The target is epoxyqueuosine reductase QueG from Dehalobacter, or possibly a single domain of it. The binding site is a mostly helical surface where hydrophobic side chains and small alanines lie among polar and charged residues.

Target sequence: MYNYIKDRKYFQRNAAIALGNLGESSAIPDLGIAMDDPEELVRSYAAWALGKIGGNAAKRILEKNHQKQTSEAVQKEIDSALEKMK

Starting minibinder, 67 residues: SEAARRILAYVESGAGRAALEKEQIKLIEEVYRENPGLSFSELVAKAEELWKERYRELEELRREALQ

Predicted structure:
């Protein structure tokens, strides 16, 4: 069976990708909530999506979450997203 | 049937998996575009439900190919 079909974290990852592609600022608050997801994969792609959407609200969420992340991969993605917004 | 087996072999290949992910992402984009007020959790749940219908079709092809 197709794991990427059955495993919710990959579906959540693809939802973050979709929101980033759309660029809709209306998604920013919920992507901020996704930055607290227990799955590192989801947090990384939420950070990517926030960076892609851009704007002051997305930047504030990324800065707030940068200081509390314990995952090096997520911190790296937050750093990349913040750099892209400069 | 051979056609069904070829479809399943493709969707389980690296290229086929990438194509299915693109289709899934497009589905999620459509759902949000039509419902821009959905929360992340609501978007995932709604899109997952719609994708399961498509997944059900793949299961039919798989069963057909094994006959």
């Amino acid at each position: 069976m197709y794991n990427y079909i059955k495993d919710r974290k990959y579906f959540q990852r693809n939802a973050a990708i979709a929101l980033g592609n759309l660029g809709e600022s209306s998604a920013i608050p919920d992507l901020g909530i996704a930055m607290d997801d227990p799955e590192e994969l989801v947090r990384s792609y939420a950070a990517w999506a926030l960076g892609k959407i851009g704007g002051n609200a997305a930047k504030r969420i990324l800065e707030k979450n940068h200081q509390k992340q314990t995952s090096e991969a997520v911190q790296k993605e937050i750093d990349s997203a913040l750099e892209k917004m400069k | 049937s051979e056609a069904a087996r070829r479809i399943l072999a493709y969707v389980e290949s690296g290229a086929g998996r990438a194509a299915l992910e693109k289709e899934q992402i497009k589905l999620i984009e459509e759902v949000y575009r039509e419902n821009p007020g959905l929360s992340f959790s609501e978007l995932v749940a709604k899109a997952e439900e719609l994708w399961k219908e498509r997944y059900r079709e793949l299961e039919e092809l798989r069963r057909e190919a094994l006959q």

All structures were computed, as was each verdict on whether binding rose, fell or held; nothing was measured.

The starting design, which was the first lead, met the target mainly through its second and third helices. With R17I/E48L, the modelled interaction got weaker. Binder position 17, in helix 2, still touched target Y4. In helix 3, leucine 48 kept the contact with target F11 but could not reproduce the glutamate's salt bridge to target R8. That loss is a plausible cause, and a new contact between binder R62 and target Y2 did not compensate.

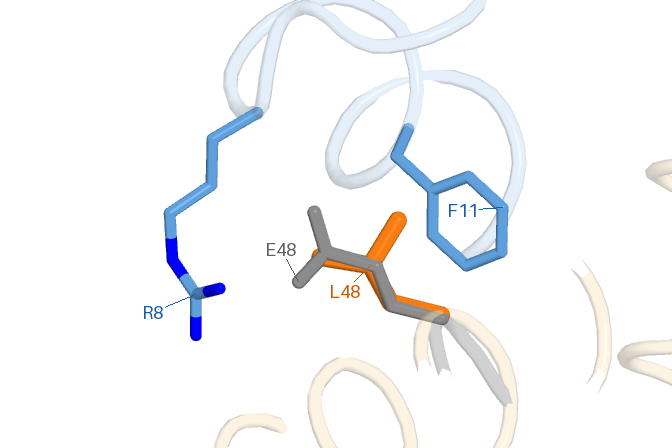
E48L near target R8 and F11, with the old side chain gray, the new one orange and target residues blue. Only one of the repeated predictions is pictured each time, with dashes for its possible hydrogen bonds; the description keeps to bonds found in a majority of the models.

Y32M/Y55V was expected to hurt badly. Binder Y32, in helix 2, had rested against target L19, L22 and E24 while hydrogen bonding to S26 and the backbone of A27. Methionine preserved the packing but neither bond. In helix 3, valine 55 gave up the tyrosine's contacts with target M1 and I5 and only grazed Y2. Either loss could have outweighed binder E59's new polar links to target Y2 and K6.

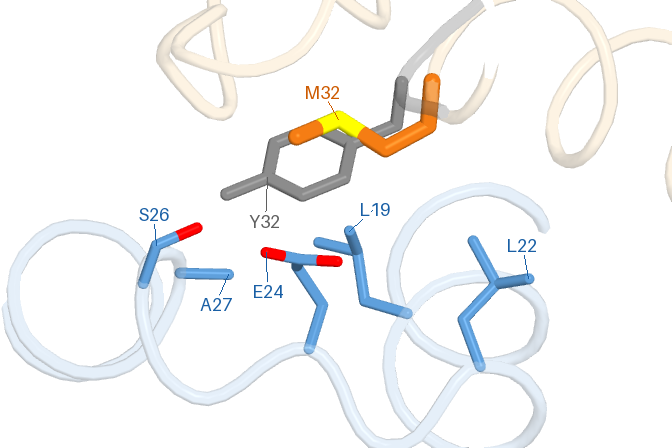
Y32M beside target L19, L22, E24, S26 and A27.

The E29L/W51M design was expected to be a much weaker binder. In the current lead, E29 of helix 2 touched target A18 and L22 and hydrogen bonded to N21, while W51 of helix 3 lay against target I5 and F11. The mutant could not be placed reliably, so which contacts survived is unknown.

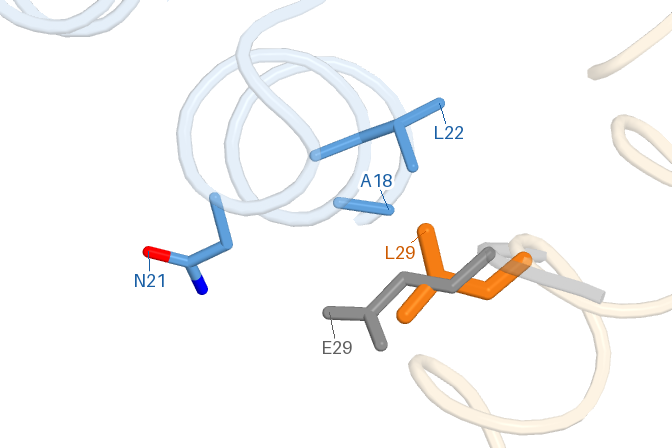
E29L with target A18, N21 and L22.

E21L/E48V weakened the modelled interaction. Leucine 21, in helix 2, traded a salt bridge with target R13 for packing against Y4 and I5. Valine 48 stayed on target F11 but lost R8. Both hydrophobic replacements of binder E48 had now accompanied a decline, suggesting that its charge was useful, although neither was tested alone.

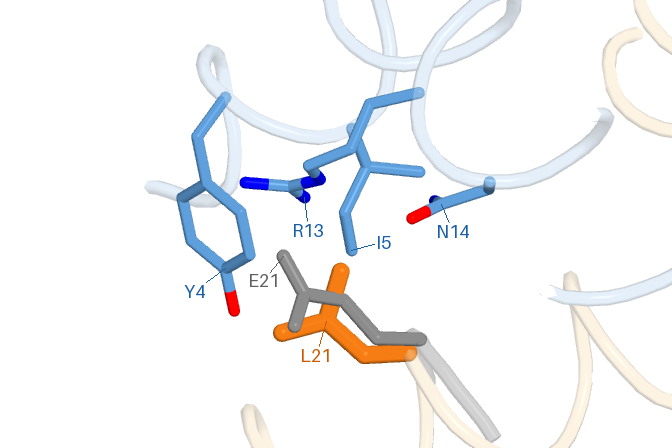
E21L among target Y4, I5, R13 and N14.

R17Y/E21S was expected to hurt. Tyrosine 17 reached target I5 as well as Y4, but the short serine at 21 only brushed target R13 and N14. The salt bridge was gone with little in its place, which may have cost more than the aromatic ring added.

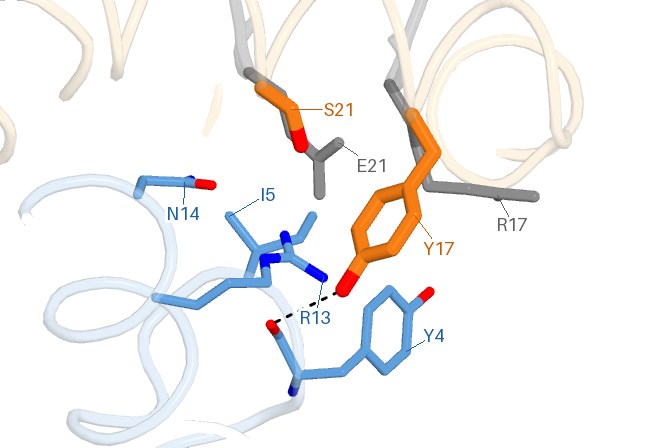
R17Y/E21S near target Y4, I5, R13 and N14.

With Y32N/W51M, the modelled interaction became weaker. Asparagine 32 retained only target L22, and methionine 51 held target F11 but lost I5. Although polar, asparagine made neither of the tyrosine's hydrogen bonds, probably because it is too short to reach the same partners.

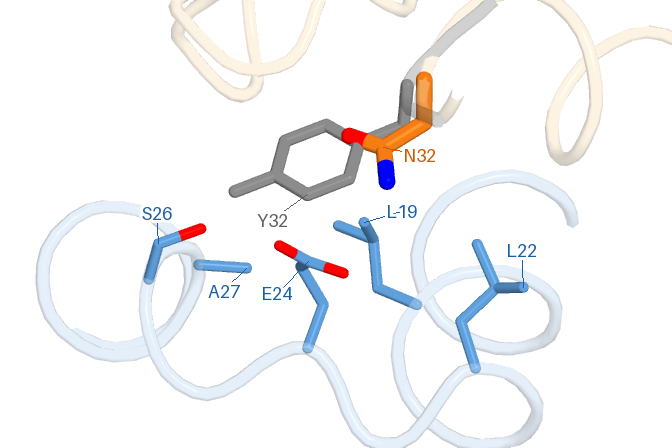
Y32N with target L19, L22, E24, S26 and A27.

A9I/E21V was expected to help, and this design became the current lead. Binder position 9, in helix 1, had no lasting target contact before or after. Valine 21 exchanged the salt bridge to target R13 for contact with Y4, so that bridge appeared dispensable. Leucine had made a similar trade in a design that fared worse, but with a different partner mutation. The gain cannot be assigned to valine alone.

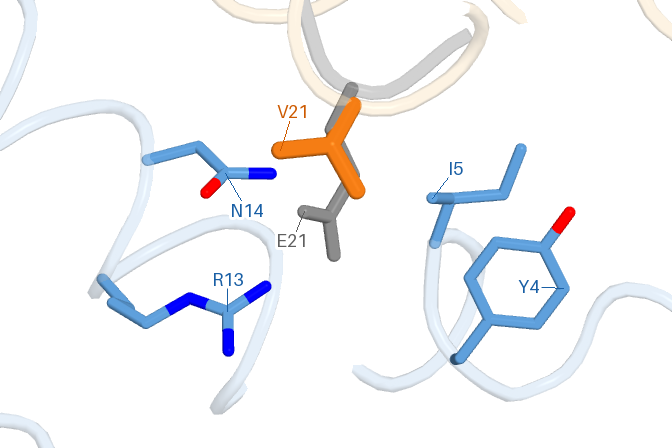
E21V beside target Y4, I5, R13 and N14.

Adding R17W/Q24I to this lead made the modelled interaction weaker. Binder Q24, in helix 2, had touched target I5 and F11 and hydrogen bonded to N14 and the I5 backbone. Isoleucine, whose side chain cannot form such bonds, scarcely reached N14. Tryptophan 17 moved from target Y4 to Y2 and I5. The disturbance extended to binder I28 and R33, which lost target F11 and L22, respectively.

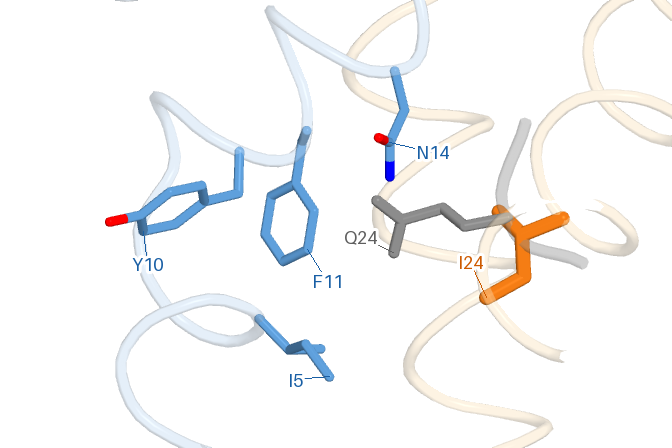
Q24I near target I5, Y10, F11 and N14.

The R17I/P36N design was expected to be a far weaker binder. Isoleucine 17 met target M1 instead of Y4, and loop position 36 lost its faint contact with target S26. Binder I28 and A47 also came away from target F11. Removing a rigid proline may have loosened the loop between helices 2 and 3, though R17I could have contributed too.

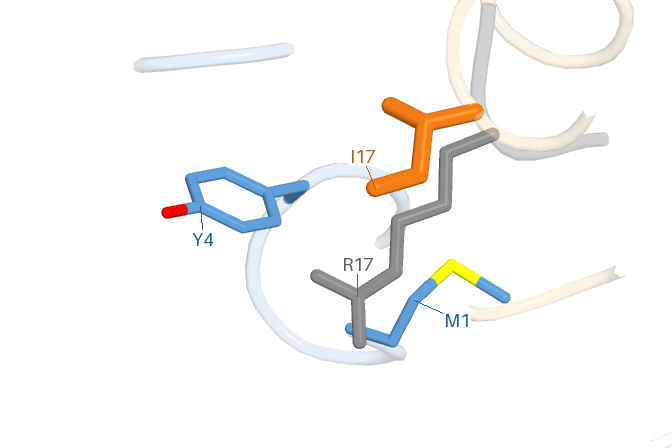
R17I with target M1 and Y4.

Q24E/Y32F weakened the modelled interaction sharply. The binder's new glutamate kept target F11 and N14 but lost I5, including the backbone hydrogen bond, and binder W51 lost I5 too. Phenylalanine 32 preserved the ring's packing but lacked the hydroxyl that bonded to target S26. Each replacement of Y32 had lost that bond and fared poorly, hinting that packing alone was insufficient there.

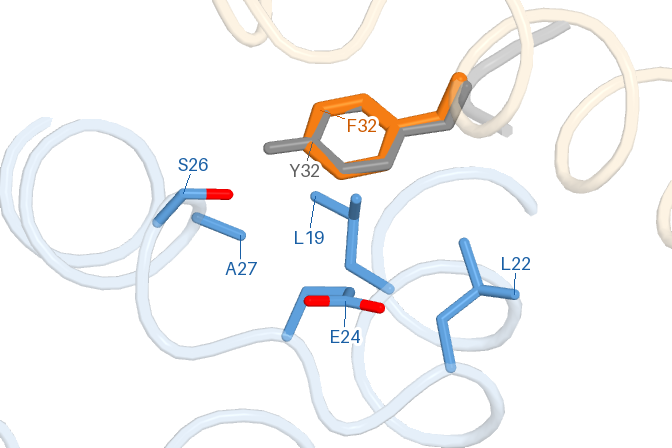
Y32F among target L19, L22, E24, S26 and A27.

E12K/R17H was expected to hurt greatly. Reversing the charge at position 12, in helix 1, removed only marginal contacts with target M1 and Y2. Histidine 17 shifted from target Y4 to M1, and binder Q24 lost its bond to the target I5 backbone. These modest changes do not readily explain so large a decline.

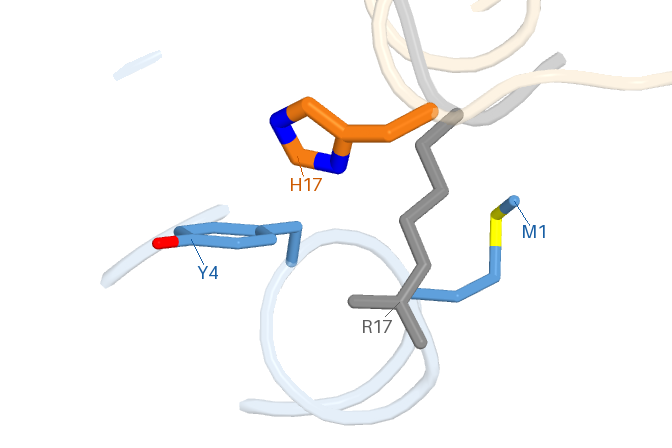
R17H beside target M1 and Y4.

With I25L/E59L, the modelled interaction got much weaker, and no dependable binding arrangement emerged. Binder I25, in helix 2, had fitted against target N14, I17 and A18, whereas E59, in helix 3, only skimmed target M1 and Y2. Leucine's different branching may have spoiled the fit at 25, but its effect was not isolated.

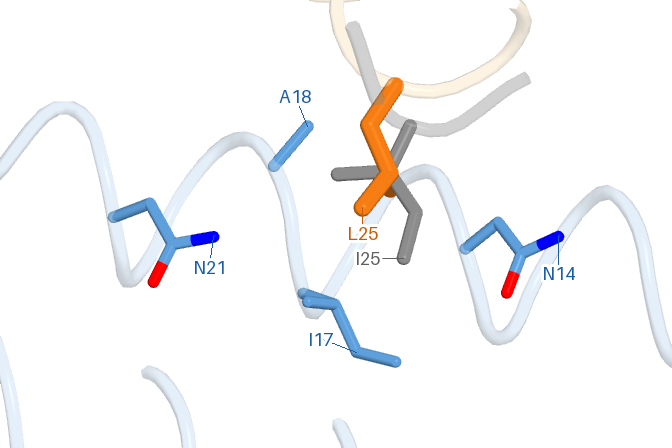
I25L near target N14, I17, A18 and N21.

The A19E/K52P design was expected to be a stronger binder and became the current lead, retaining A9I/E21V. Neither position 19 in helix 2 nor 52 in helix 3 touched the target consistently, before or after. Elsewhere, binder Q24 lost its bond to the target I5 backbone, while I28 and W51 lost target F11 and I5, respectively. The contacts do not explain the gain. Proline tends to bend or break helices, so a change in the binder's shape is one possibility.

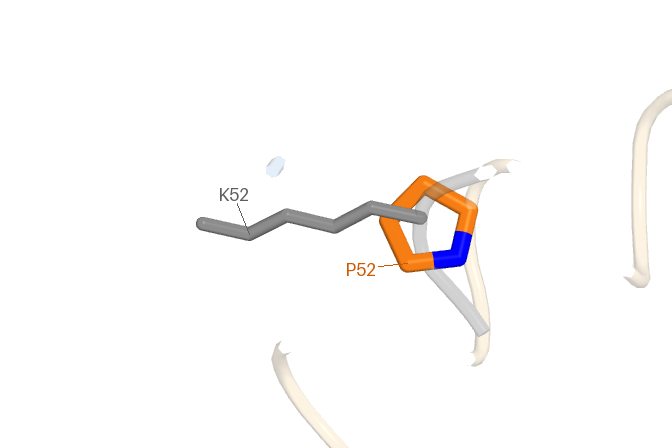
K52P, with no target residue close enough to be drawn.

On this new lead, I28K/E29L was expected to hurt severely. The mutant's placement was uncertain, leaving only the old contacts as a guide. Binder I28, in helix 2, had sat against target N14, A15 and A18, where a charged lysine would probably be costly to bury. Leucine 29 could not hydrogen bond to target N21, and both designs containing it had fared very poorly.

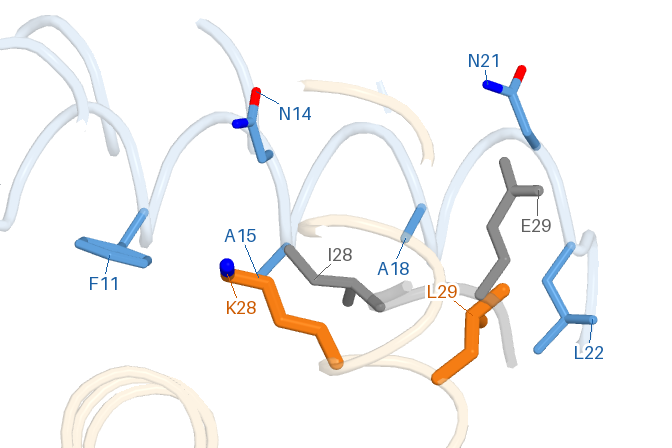
I28K/E29L with target F11, N14, A15, A18, N21 and L22.

Q24A/R33Q left the modelled interaction about the same and was not carried forward. Alanine 24 lost the contact with target F11 and the hydrogen bond to N14, while glutamine 33, in helix 2, still touched target L22. Binder A47 also lost F11. New contacts from binder L20, W51 and Y55 to target N3, I5 and M1, respectively, may have balanced these losses. Q24 thus appeared replaceable in this setting.

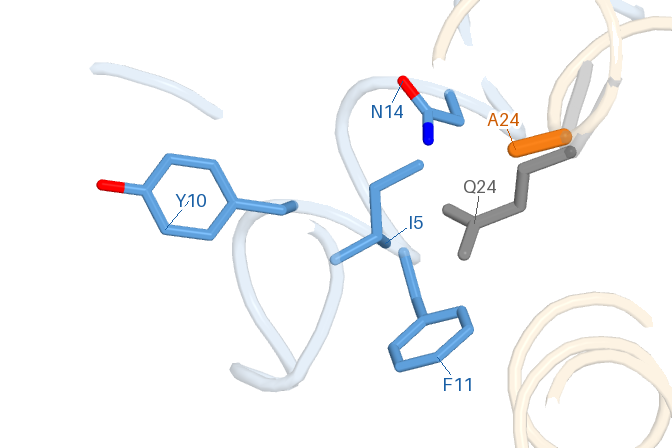
Q24A beside target I5, Y10, F11 and N14.

The E12K/L43V design was expected to be a much weaker binder and could not be positioned with confidence. Binder E12 had no stable target contact in the current lead, while L43, in helix 3, leaned on target L19. The shorter valine may have left a gap, but E12K had also appeared in an earlier steep decline, so either could be responsible.

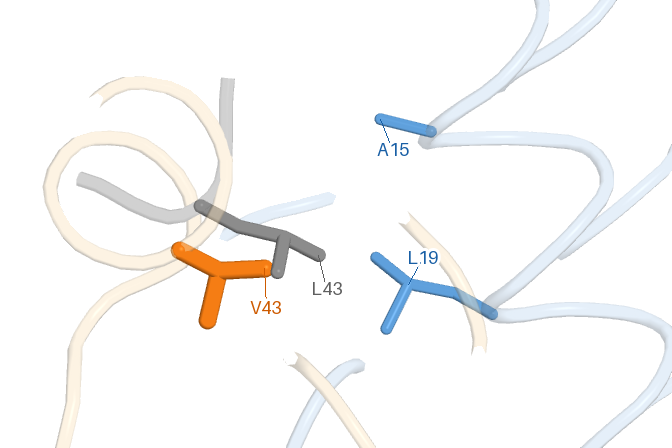
L43V laid onto the earlier design's pose, with target A15 and L19.

The best design overall carried A9I/A19E/E21V/K52P. Its interface was predicted with confidence, and it was expected to be a far stronger binder than the starting design.

Final sequence: SEAARRILIYVESGAGRAELVKEQIKLIEEVYRENPGLSFSELVAKAEELWPERYRELEELRREALQ

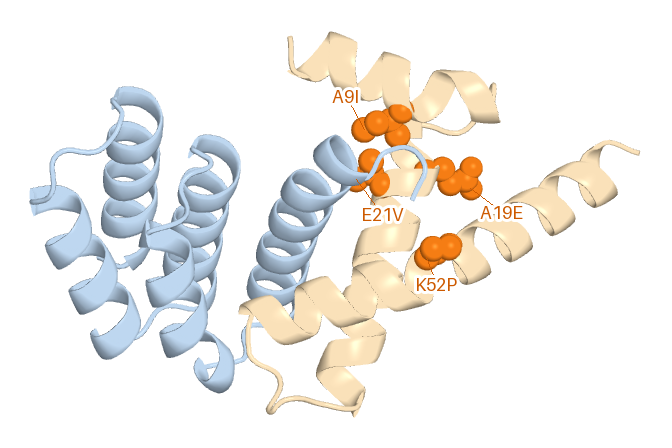
The final complex, with the target pale blue, the binder pale orange and side chains that differ from the start as orange spheres.

For this target, the predictions favor a hydrophobic binder face edged with specific polar contacts. On helix 2, that means isoleucines at 25 and 28 over target N14 and A18, a glutamate at 29 bonding to target N21, and a tyrosine at 32 that covers target L19 and L22 while reaching S26. On helix 3, they favor leucine at 43 against target L19, an acidic residue at 48 opposite target R8, and a large aromatic at 51 on target F11. Binder F40 lay in a broad patch including target A15, L19 and L31, but was never varied.

Binder positions 21, 24 and 33 allowed some change, and most retained mutations lay outside the interface. The predictions argue against removing the polar groups at 29, 32 and 48, placing lysine at 12 or 28, and replacing R17 or P36. Because the mutations came in pairs, each of these preferences remains an inference.